Engineering a Minibinder for a Bradyrhizobium TOPRIM Domain

An exposed β-strand edge offers hydrogen bonds only to a backbone that lines up with it, while nonpolar grooves between helices call for side chains of matching shape. The target, an OLD protein-like TOPRIM domain-containing protein from Bradyrhizobium sp. Ghvi, poses both problems to a 67-residue minibinder. No binding was measured; every structure and outcome here is a computational prediction.

Target sequence: MRRAGLHILPTEGKSNILQLLTIAQELEIPSFVIFDADGDETHPARRRRQEVDNKALLTALQLECGAFPPQIVWNDCCAIWPNNIEDSVRLCFDAADWDRINNEARRAIDPSAGGLGKNPALIGELLAVAWAEGKRPEVLVELMKRLHAFGDQKEAAA

Starting binder: FVLPTLGEDSKGNSRPKLIVVATAKIMLVVLQLLIFKAEEMGEEGKDFLKAAKKARKEFREYVRRNN

Predicted structure:
Amino acid sequence: MRRAGLHILPTEGKSNILQLLTIAQELEIPSFVIFDADGDETHPARRRRQEVDNKALLTALQLECGAFPPQIVWNDCCAIWPNNIEDSVRLCFDAADWDRINNEARRAIDPSAGGLGKNPALIGELLAVAWAEGKRPEVLVELMKRLHAFGDQKEAAA
Amino acid sequence: FVLPTLGEDSKGNSRPKLIVVATAKIMLVVLQLLIFKAEEMGEEGKDFLKAAKKARKEFREYVRRNN
């Protein structure tokens, strides 16, 4: 049923993802995990914390890649963005298109939008603007394809 | 993930739940993608589209309160 979907994470952070993934694995509930590797973090202490969190997630996912993969990691049950999802999406556009679409999205959310410096809804509005022009970031097209395949449990046990 | 596991299979039993685990920011992107898919389905996706938009609104409000 439509209401049977995932109840949403109430907080941000990769440690919360690990907690939910661990519980889902113990309950044998299939999970698709999506997270930012934060490979662009330069502050030494924060970067070490990202490395620890990433390694814990990779271990739980049984993946052998490094803590800061240089390219998007795709598999049957995860998508890992090398820095963050915004950066991966931005790289699908040339700079002029990105600047225009970004400006339109900011106006759509709040004409005085400077006050929402960290607005996590911006990327969604950005996508709405781009999609209306027929511009579809290929990394998100791939993500939808993989989420669809994950939902079809037929490949899991082969 | 909502689309394939939710199916309108009210004839079947409780289906095993499949979950997407992500931070709130990434989940807003996923919800936006689901809205795009529902819009492409036209009338077949109408009820799902309404639910996805409602979830997106609620999730945006949650994120604003916690940021």

The binder has two strands followed by two helices. Initially, its second strand pairs with target Pro30, Phe32 and Ile34, and its first helix lies against target Ile85, Leu127 and Trp131. Mutations are always in the binder, and each mutant is compared with the parent, the best design so far.

Mutant 1. Glycine 7, barely reaching target Met1, goes to leucine, and alanine 22, against target Ile34, to aspartate. The predicted hold on the target is much firmer, and this becomes the parent. The binder shifts: Leu7 meets target Asp152, and Asp22 makes backbone hydrogen bonds with target Glu12, Gly13 and Ile34. Added backbone pairing may outweigh repulsion from target Asp36 and Asp38, though neither mutation is tested alone.

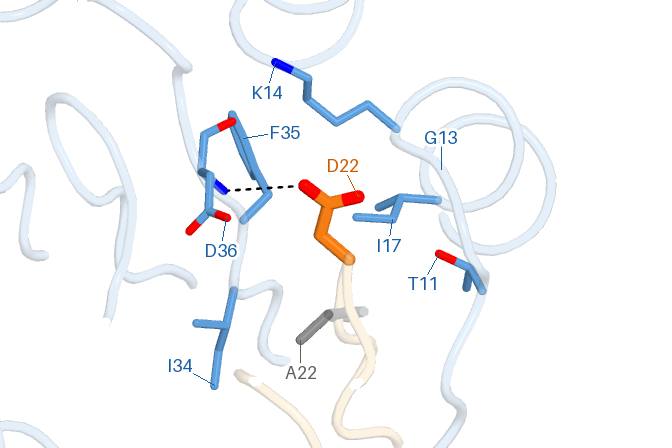
Alanine 22 to aspartate near target Gly13, Ile34 and Asp36, with the old binder overlaid on the new pose (old side chain gray, new orange, target residues blue). The close-ups each come from a single predicted structure, whose polar contacts are dashed; a bond that most other predictions lack is treated as absent in the text.

Mutant 2. Leucine 3, against target Ile8, goes to histidine, and leucine 18, against target Ile29 and Ser31, to phenylalanine. The pair is predicted to be binding-neutral, so the parent stays. His3 makes little contact, while Phe18 keeps its backbone bonds and adds target Ala24, suggesting room for a larger hydrophobe.

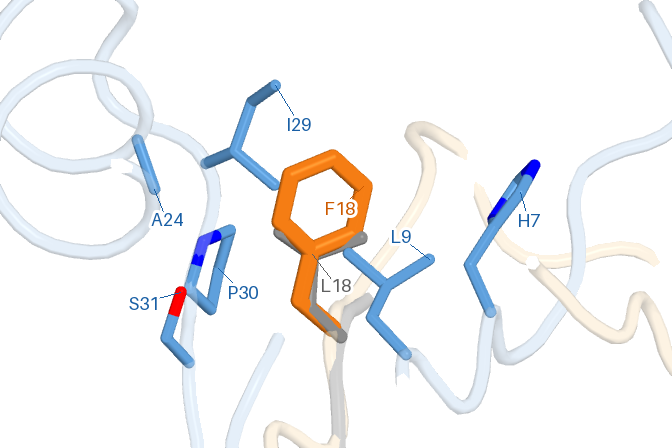
Leucine 18 to phenylalanine, with target Ala24, Ile29 and Ser31.

Mutant 3. Lysine 25, salt-bridged to target Glu86, goes to arginine, and lysine 37, against target Met144 and His148, to histidine. The modelled interface binds no differently, and the parent stays. His37 retains only His148. Arg25 preserves the salt bridge, so either cation appears to serve.

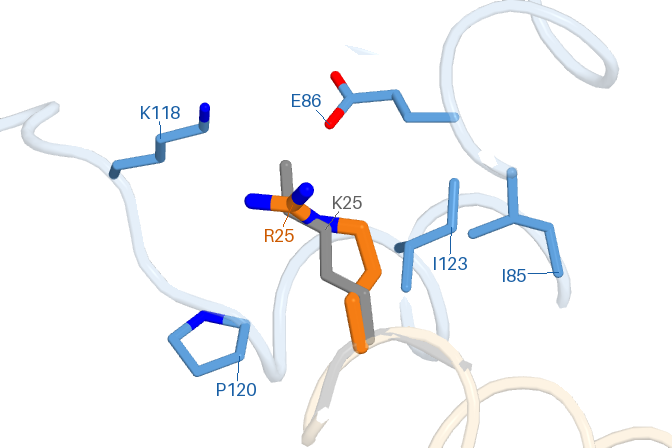
Lysine 25 to arginine, with target Ile85, Glu86 and Lys118.

Mutant 4. Isoleucine 19, against target Leu6, Leu147 and Phe150, goes to threonine, and aspartate 22, bonded to the target's Glu12–Gly13 backbone, to tyrosine. These substitutions reduce predicted affinity and are dropped. Thr19 loses those three hydrophobic partners, and Tyr22 touches the loop without bonding to it. Either loss could be responsible.

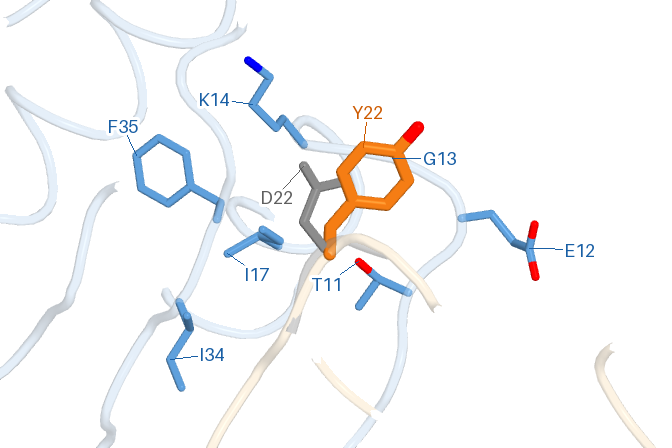
Aspartate 22 to tyrosine, with target Glu12, Gly13 and Lys14.

Mutant 5. Proline 4, with no steady contact, goes to isoleucine, and leucine 6, against target His148, to phenylalanine. The computed consequence is a gain in binding, making this the parent. The pose shifts, and binder residues 1, 2, 4 and 6 pair with target Thr11, Leu9, His7 and Gly5, respectively. Proline lacks an amide hydrogen, so its removal plausibly permits this pairing, although Phe6 may contribute.

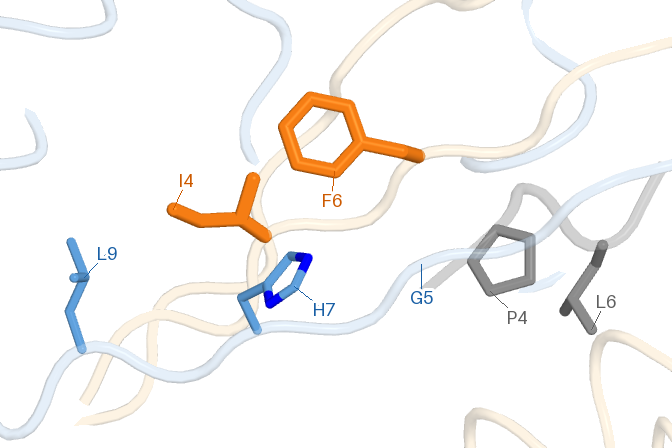
Proline 4 to isoleucine and leucine 6 to phenylalanine, with target Gly5, His7 and Leu9 and the old binder overlaid on the new pose.

Mutant 6. Leucine 18, paired with target Pro30 and Phe32, goes to asparagine, and valine 21, against target Ile34, to proline. The predicted hold is far looser, and the mutant is discarded. No reliable complex emerges. Both new residues are poor strand formers and may disrupt the second strand.

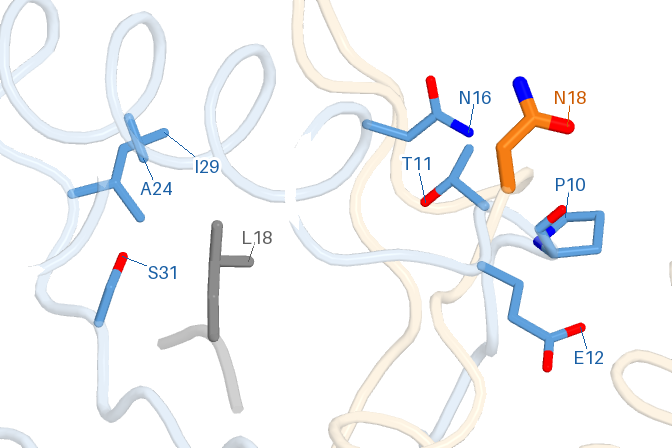
Leucine 18 to asparagine, overlaid on the parent's pose, with target Ala24, Ile29 and Ser31.

Mutant 7. Proline 16, grazing target Ile29 and Pro30, goes to valine, and glutamine 32, against target Leu127, to threonine. The pair is computed to be binding-neutral and is not retained. Both new residues make only marginal contact, suggesting that these positions contribute little.

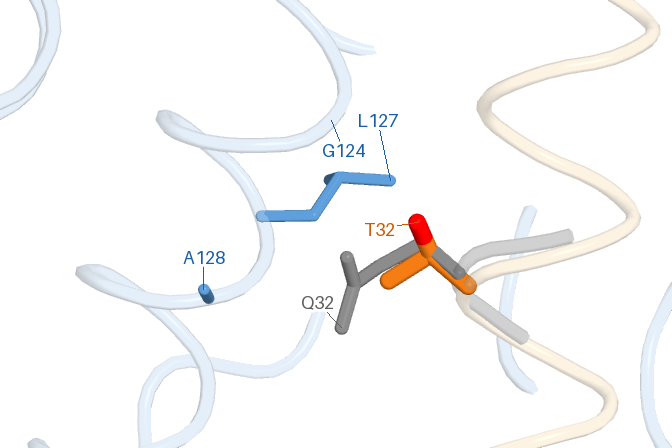
Glutamine 32 to threonine, with target Gly124, Leu127 and Ala128.

Mutant 8. Lysine 37, against target Met144 and His148, goes to tyrosine, and arginine 60, without a steady partner, to leucine. The interface is predicted to bind about as before, so the parent stays. Tyr37 hydrogen-bonds to target His148, and Leu60 reaches target Pro120 and Ala121. Extra contacts need not improve a design.

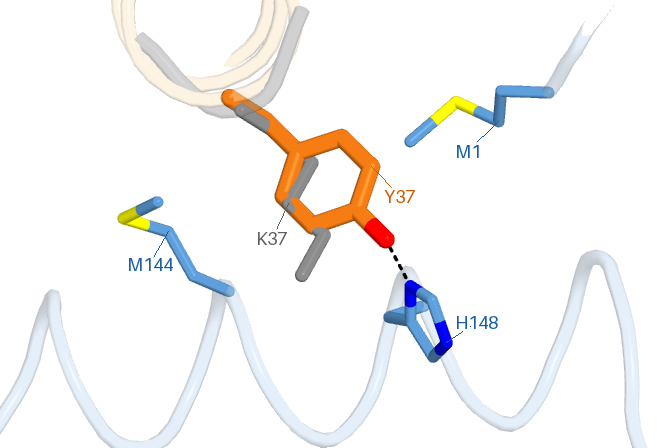
Lysine 37 to tyrosine, with target Met144 and His148.

Mutant 9. Isoleucine 4, paired with target His7 and touching Leu9, goes to leucine, and valine 21, against target Ile34, to tyrosine. These substitutions sharply reduce modelled affinity and are dropped. Leu4 loses the backbone bond and the Leu9 contact, while Tyr21 still meets Ile34. Both strands may prefer β-branched residues here.

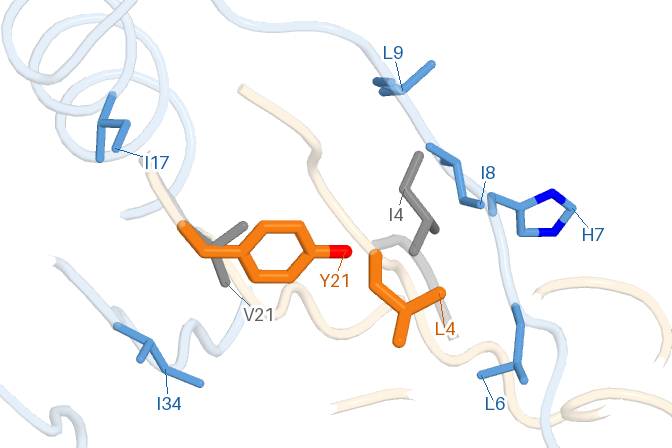
Isoleucine 4 to leucine and valine 21 to tyrosine, with target His7, Leu9 and Ile34.

Mutant 10. Phenylalanine 1, against target Pro10 and Glu12, goes to valine, and phenylalanine 36, against target Leu127, Ala128 and Trp131, to tryptophan. Predicted complex formation is essentially unchanged, and the parent stays. Both replacements keep those partners, and Val1 keeps the backbone bond to target Thr11, which probably explains the tolerance.

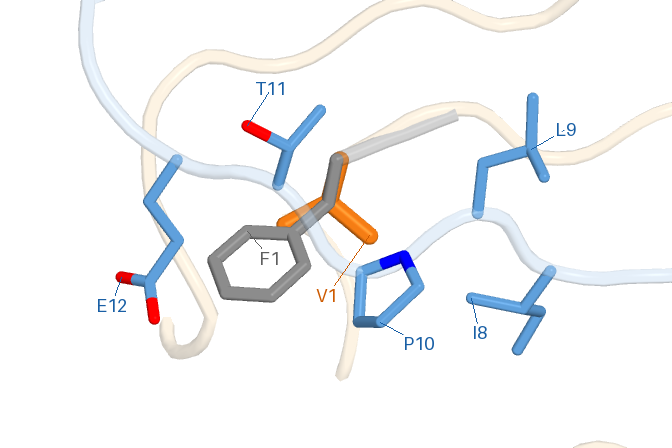
Phenylalanine 1 to valine, with target Pro10, Thr11 and Glu12.

Mutant 11. Phenylalanine 36, on the target's Leu127–Trp131 patch, goes to alanine, and phenylalanine 59, against target Ile8, to tryptophan. The computed hold is much looser, and the mutant is discarded. Trp59 still meets Ile8, but Ala36 reaches only Trp131. A methyl group probably leaves the patch underfilled, though Trp59 may share the blame.

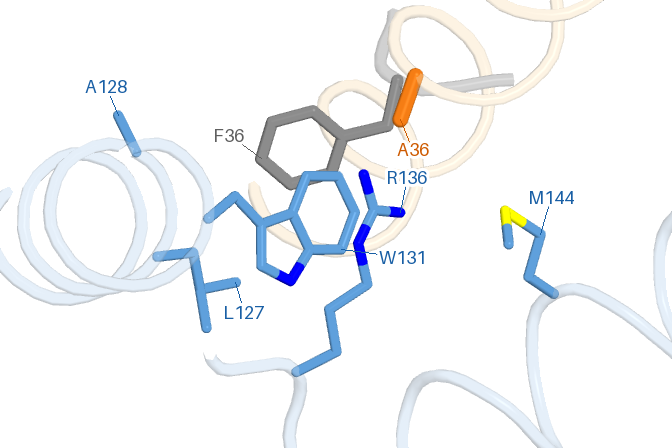
Phenylalanine 36 to alanine, with target Leu127, Ala128 and Trp131.

Mutant 12. Valine 2, paired with target Leu9 and touching Leu20, goes to tyrosine, and arginine 15, against target Glu155, to asparagine. The pair is a predicted loss for binding and is dropped. Asn15 has no steady partner, and Tyr2 touches only target Pro10. Its ring may be too bulky to preserve the strand pairing.

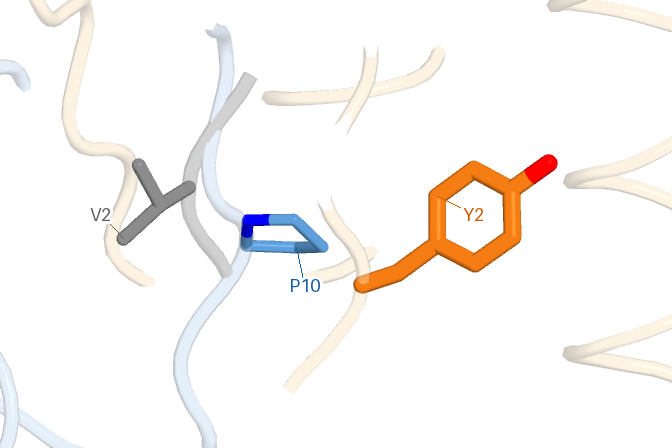
Valine 2 to tyrosine, with target Pro10 and the old binder overlaid on the new pose.

Mutant 13. Phenylalanine 36, against target Leu127, Ala128 and Trp131, goes to tyrosine, and alanine 55, against target Leu6, to phenylalanine. The modelled interface binds worse, so the parent stays. Tyr36 loses Ala128, while Phe55 keeps Leu6. Since tryptophan is tolerated at 36, size there is an unlikely cause; the hydroxyl, or crowding at 55, is more plausible.

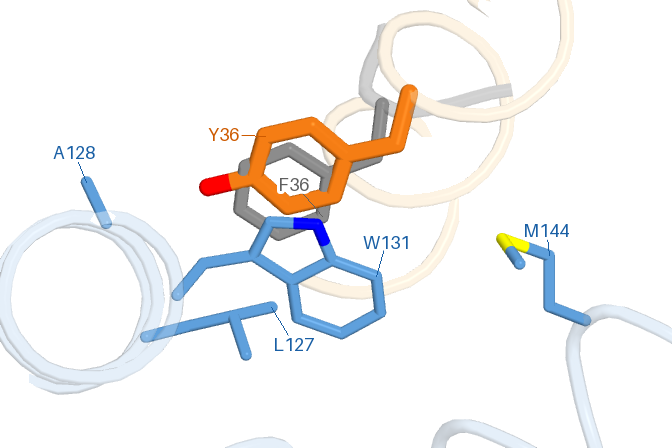
Phenylalanine 36 to tyrosine, with target Leu127, Ala128 and Trp131.

Mutant 14. Phenylalanine 1, against target Pro10 and Glu12, goes to leucine, and leucine 33, against target Trp131, Leu140 and Leu143, to lysine. These substitutions greatly reduce predicted affinity and are dropped. The model finds no dependable pose. Given that valine is tolerated at 1, the likelier cause is a charge in the hydrophobic pocket around 33.

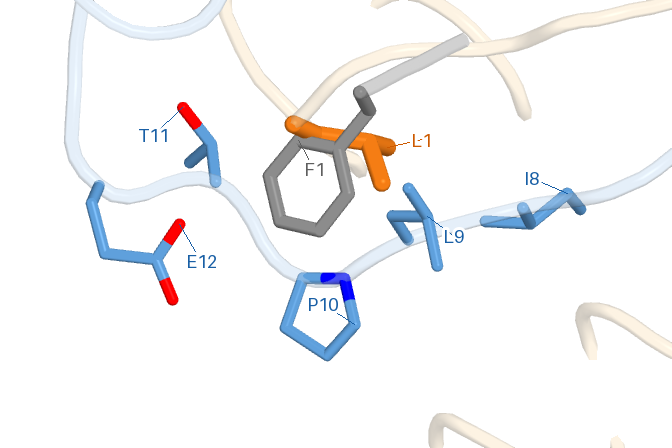
Phenylalanine 1 to leucine, with target Pro10, Thr11 and Glu12.

Mutant 15. Phenylalanine 1, beside target Pro10 and Glu12, goes to tryptophan, and leucine 28, against target Pro120 and Ala121, to tyrosine. The computed consequence is a loss in binding, and the parent stays. Trp1 trades Glu12 for target Ile8, and Tyr28 keeps both partners. These small differences do not clearly explain the result.

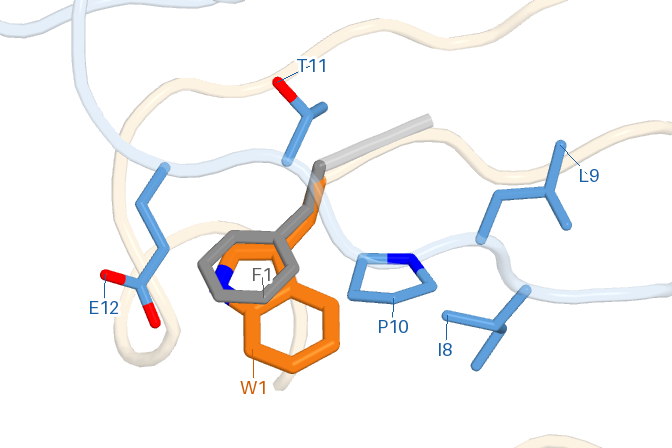
Phenylalanine 1 to tryptophan, with target Ile8, Pro10 and Glu12.

Mutant 16. Valine 29, among target Ile85, Ile123, Leu127 and Leu140, goes to alanine, as does leucine 31, which grazes target Ile8. The predicted hold is looser, and the mutant is discarded. Ala29 retains only Ile123, and Ala31 has no steady contact. A cavity at 29 is the likelier cost.

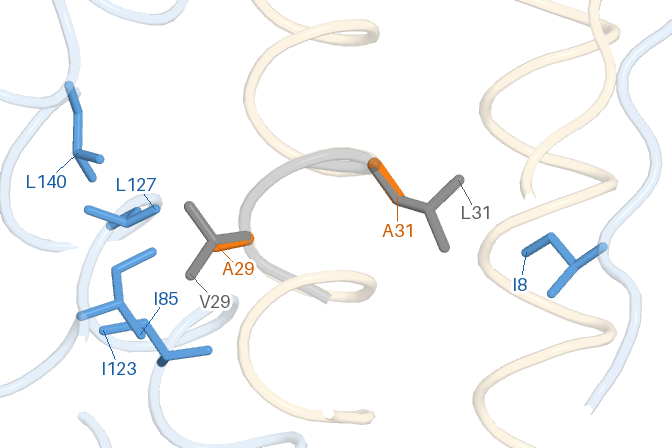
Valine 29 and leucine 31 to alanine, with target Ile8, Ile85, Ile123, Leu127 and Leu140.

Mutant 17. Valine 2, paired with target Leu9, goes to tyrosine, and leucine 28, against target Pro120 and Ala121, to valine. The pair is a modelled loss for binding and is dropped. Val28 keeps its partners and adds target Ile123, whereas Tyr2 again loses the backbone bond and target Leu20. The repetition implicates tyrosine, without isolating it.

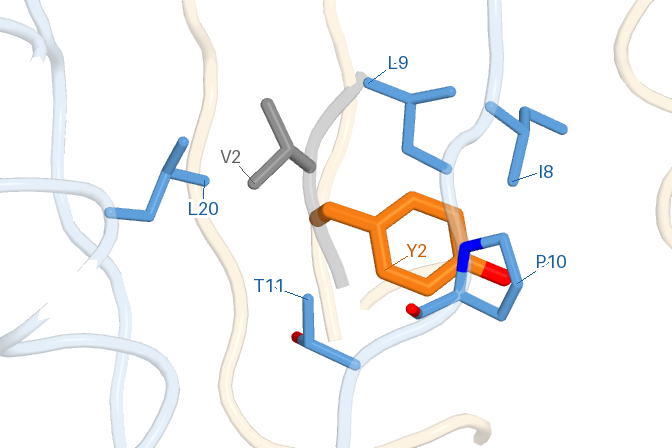
Valine 2 to tyrosine, with target Leu9, Pro10, Thr11 and Leu20.

Mutant 18. Phenylalanine 1, paired with target Thr11, goes to glutamate, and leucine 3, against target Leu6 and Ile8, to lysine. The interface is predicted to bind far worse, so the parent stays. Both new residues contact target His7, and binder residues 1, 2 and 4 lose their backbone bonds. The charges apparently displace the strand from its largely nonpolar surroundings.

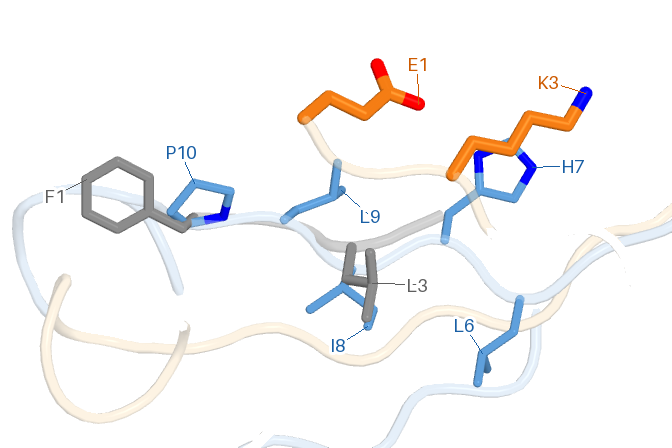
Phenylalanine 1 to glutamate and leucine 3 to lysine, with target Leu6, His7 and Ile8 and the old binder overlaid on the new pose.

The best design is mutant 5, carrying Ile4, Phe6, Leu7 and Asp22. Its interface is confidently modelled, and its predicted binding is far better than the starting binder's.

Final binder: FVLITFLEDSKGNSRPKLIVVDTAKIMLVVLQLLIFKAEEMGEEGKDFLKAAKKARKEFREYVRRNN

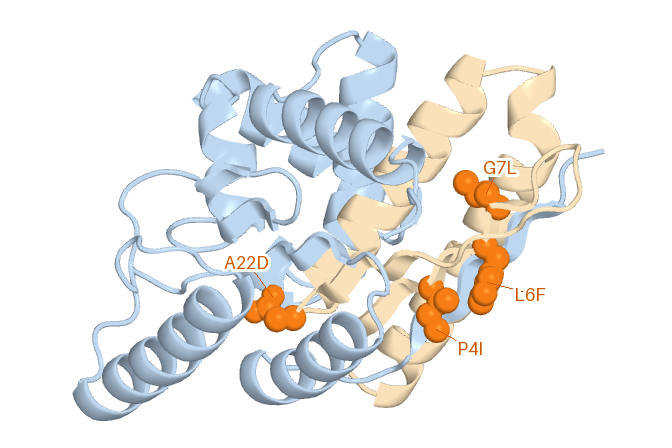
The final complex, with the target pale blue, the binder pale orange and the mutated side chains as orange spheres.

The predictions favor a binder that pairs with two target strands while filling the groove between the helices. Its first strand should follow target Arg3 to Thr11, with β-branched residues at 2 and 4 and uncharged ones at 1 and 3. Its second should follow target Pro30 to Ile34, with hydrophobes at 18 and 19 and valine at 21, leading to Asp22 beside target Gly13.

On the binder's first helix, the favored pattern is a cation at 25 for target Glu86, aliphatic side chains at 29 and 33, and phenylalanine or tryptophan at 36. Positions 16, 32, 37 and 60 appear permissive. Although paired mutations leave individual effects uncertain, the predictions argue against proline within the strands, tyrosine at 2, charge at 33, and shrinking 29 or 36 to alanine.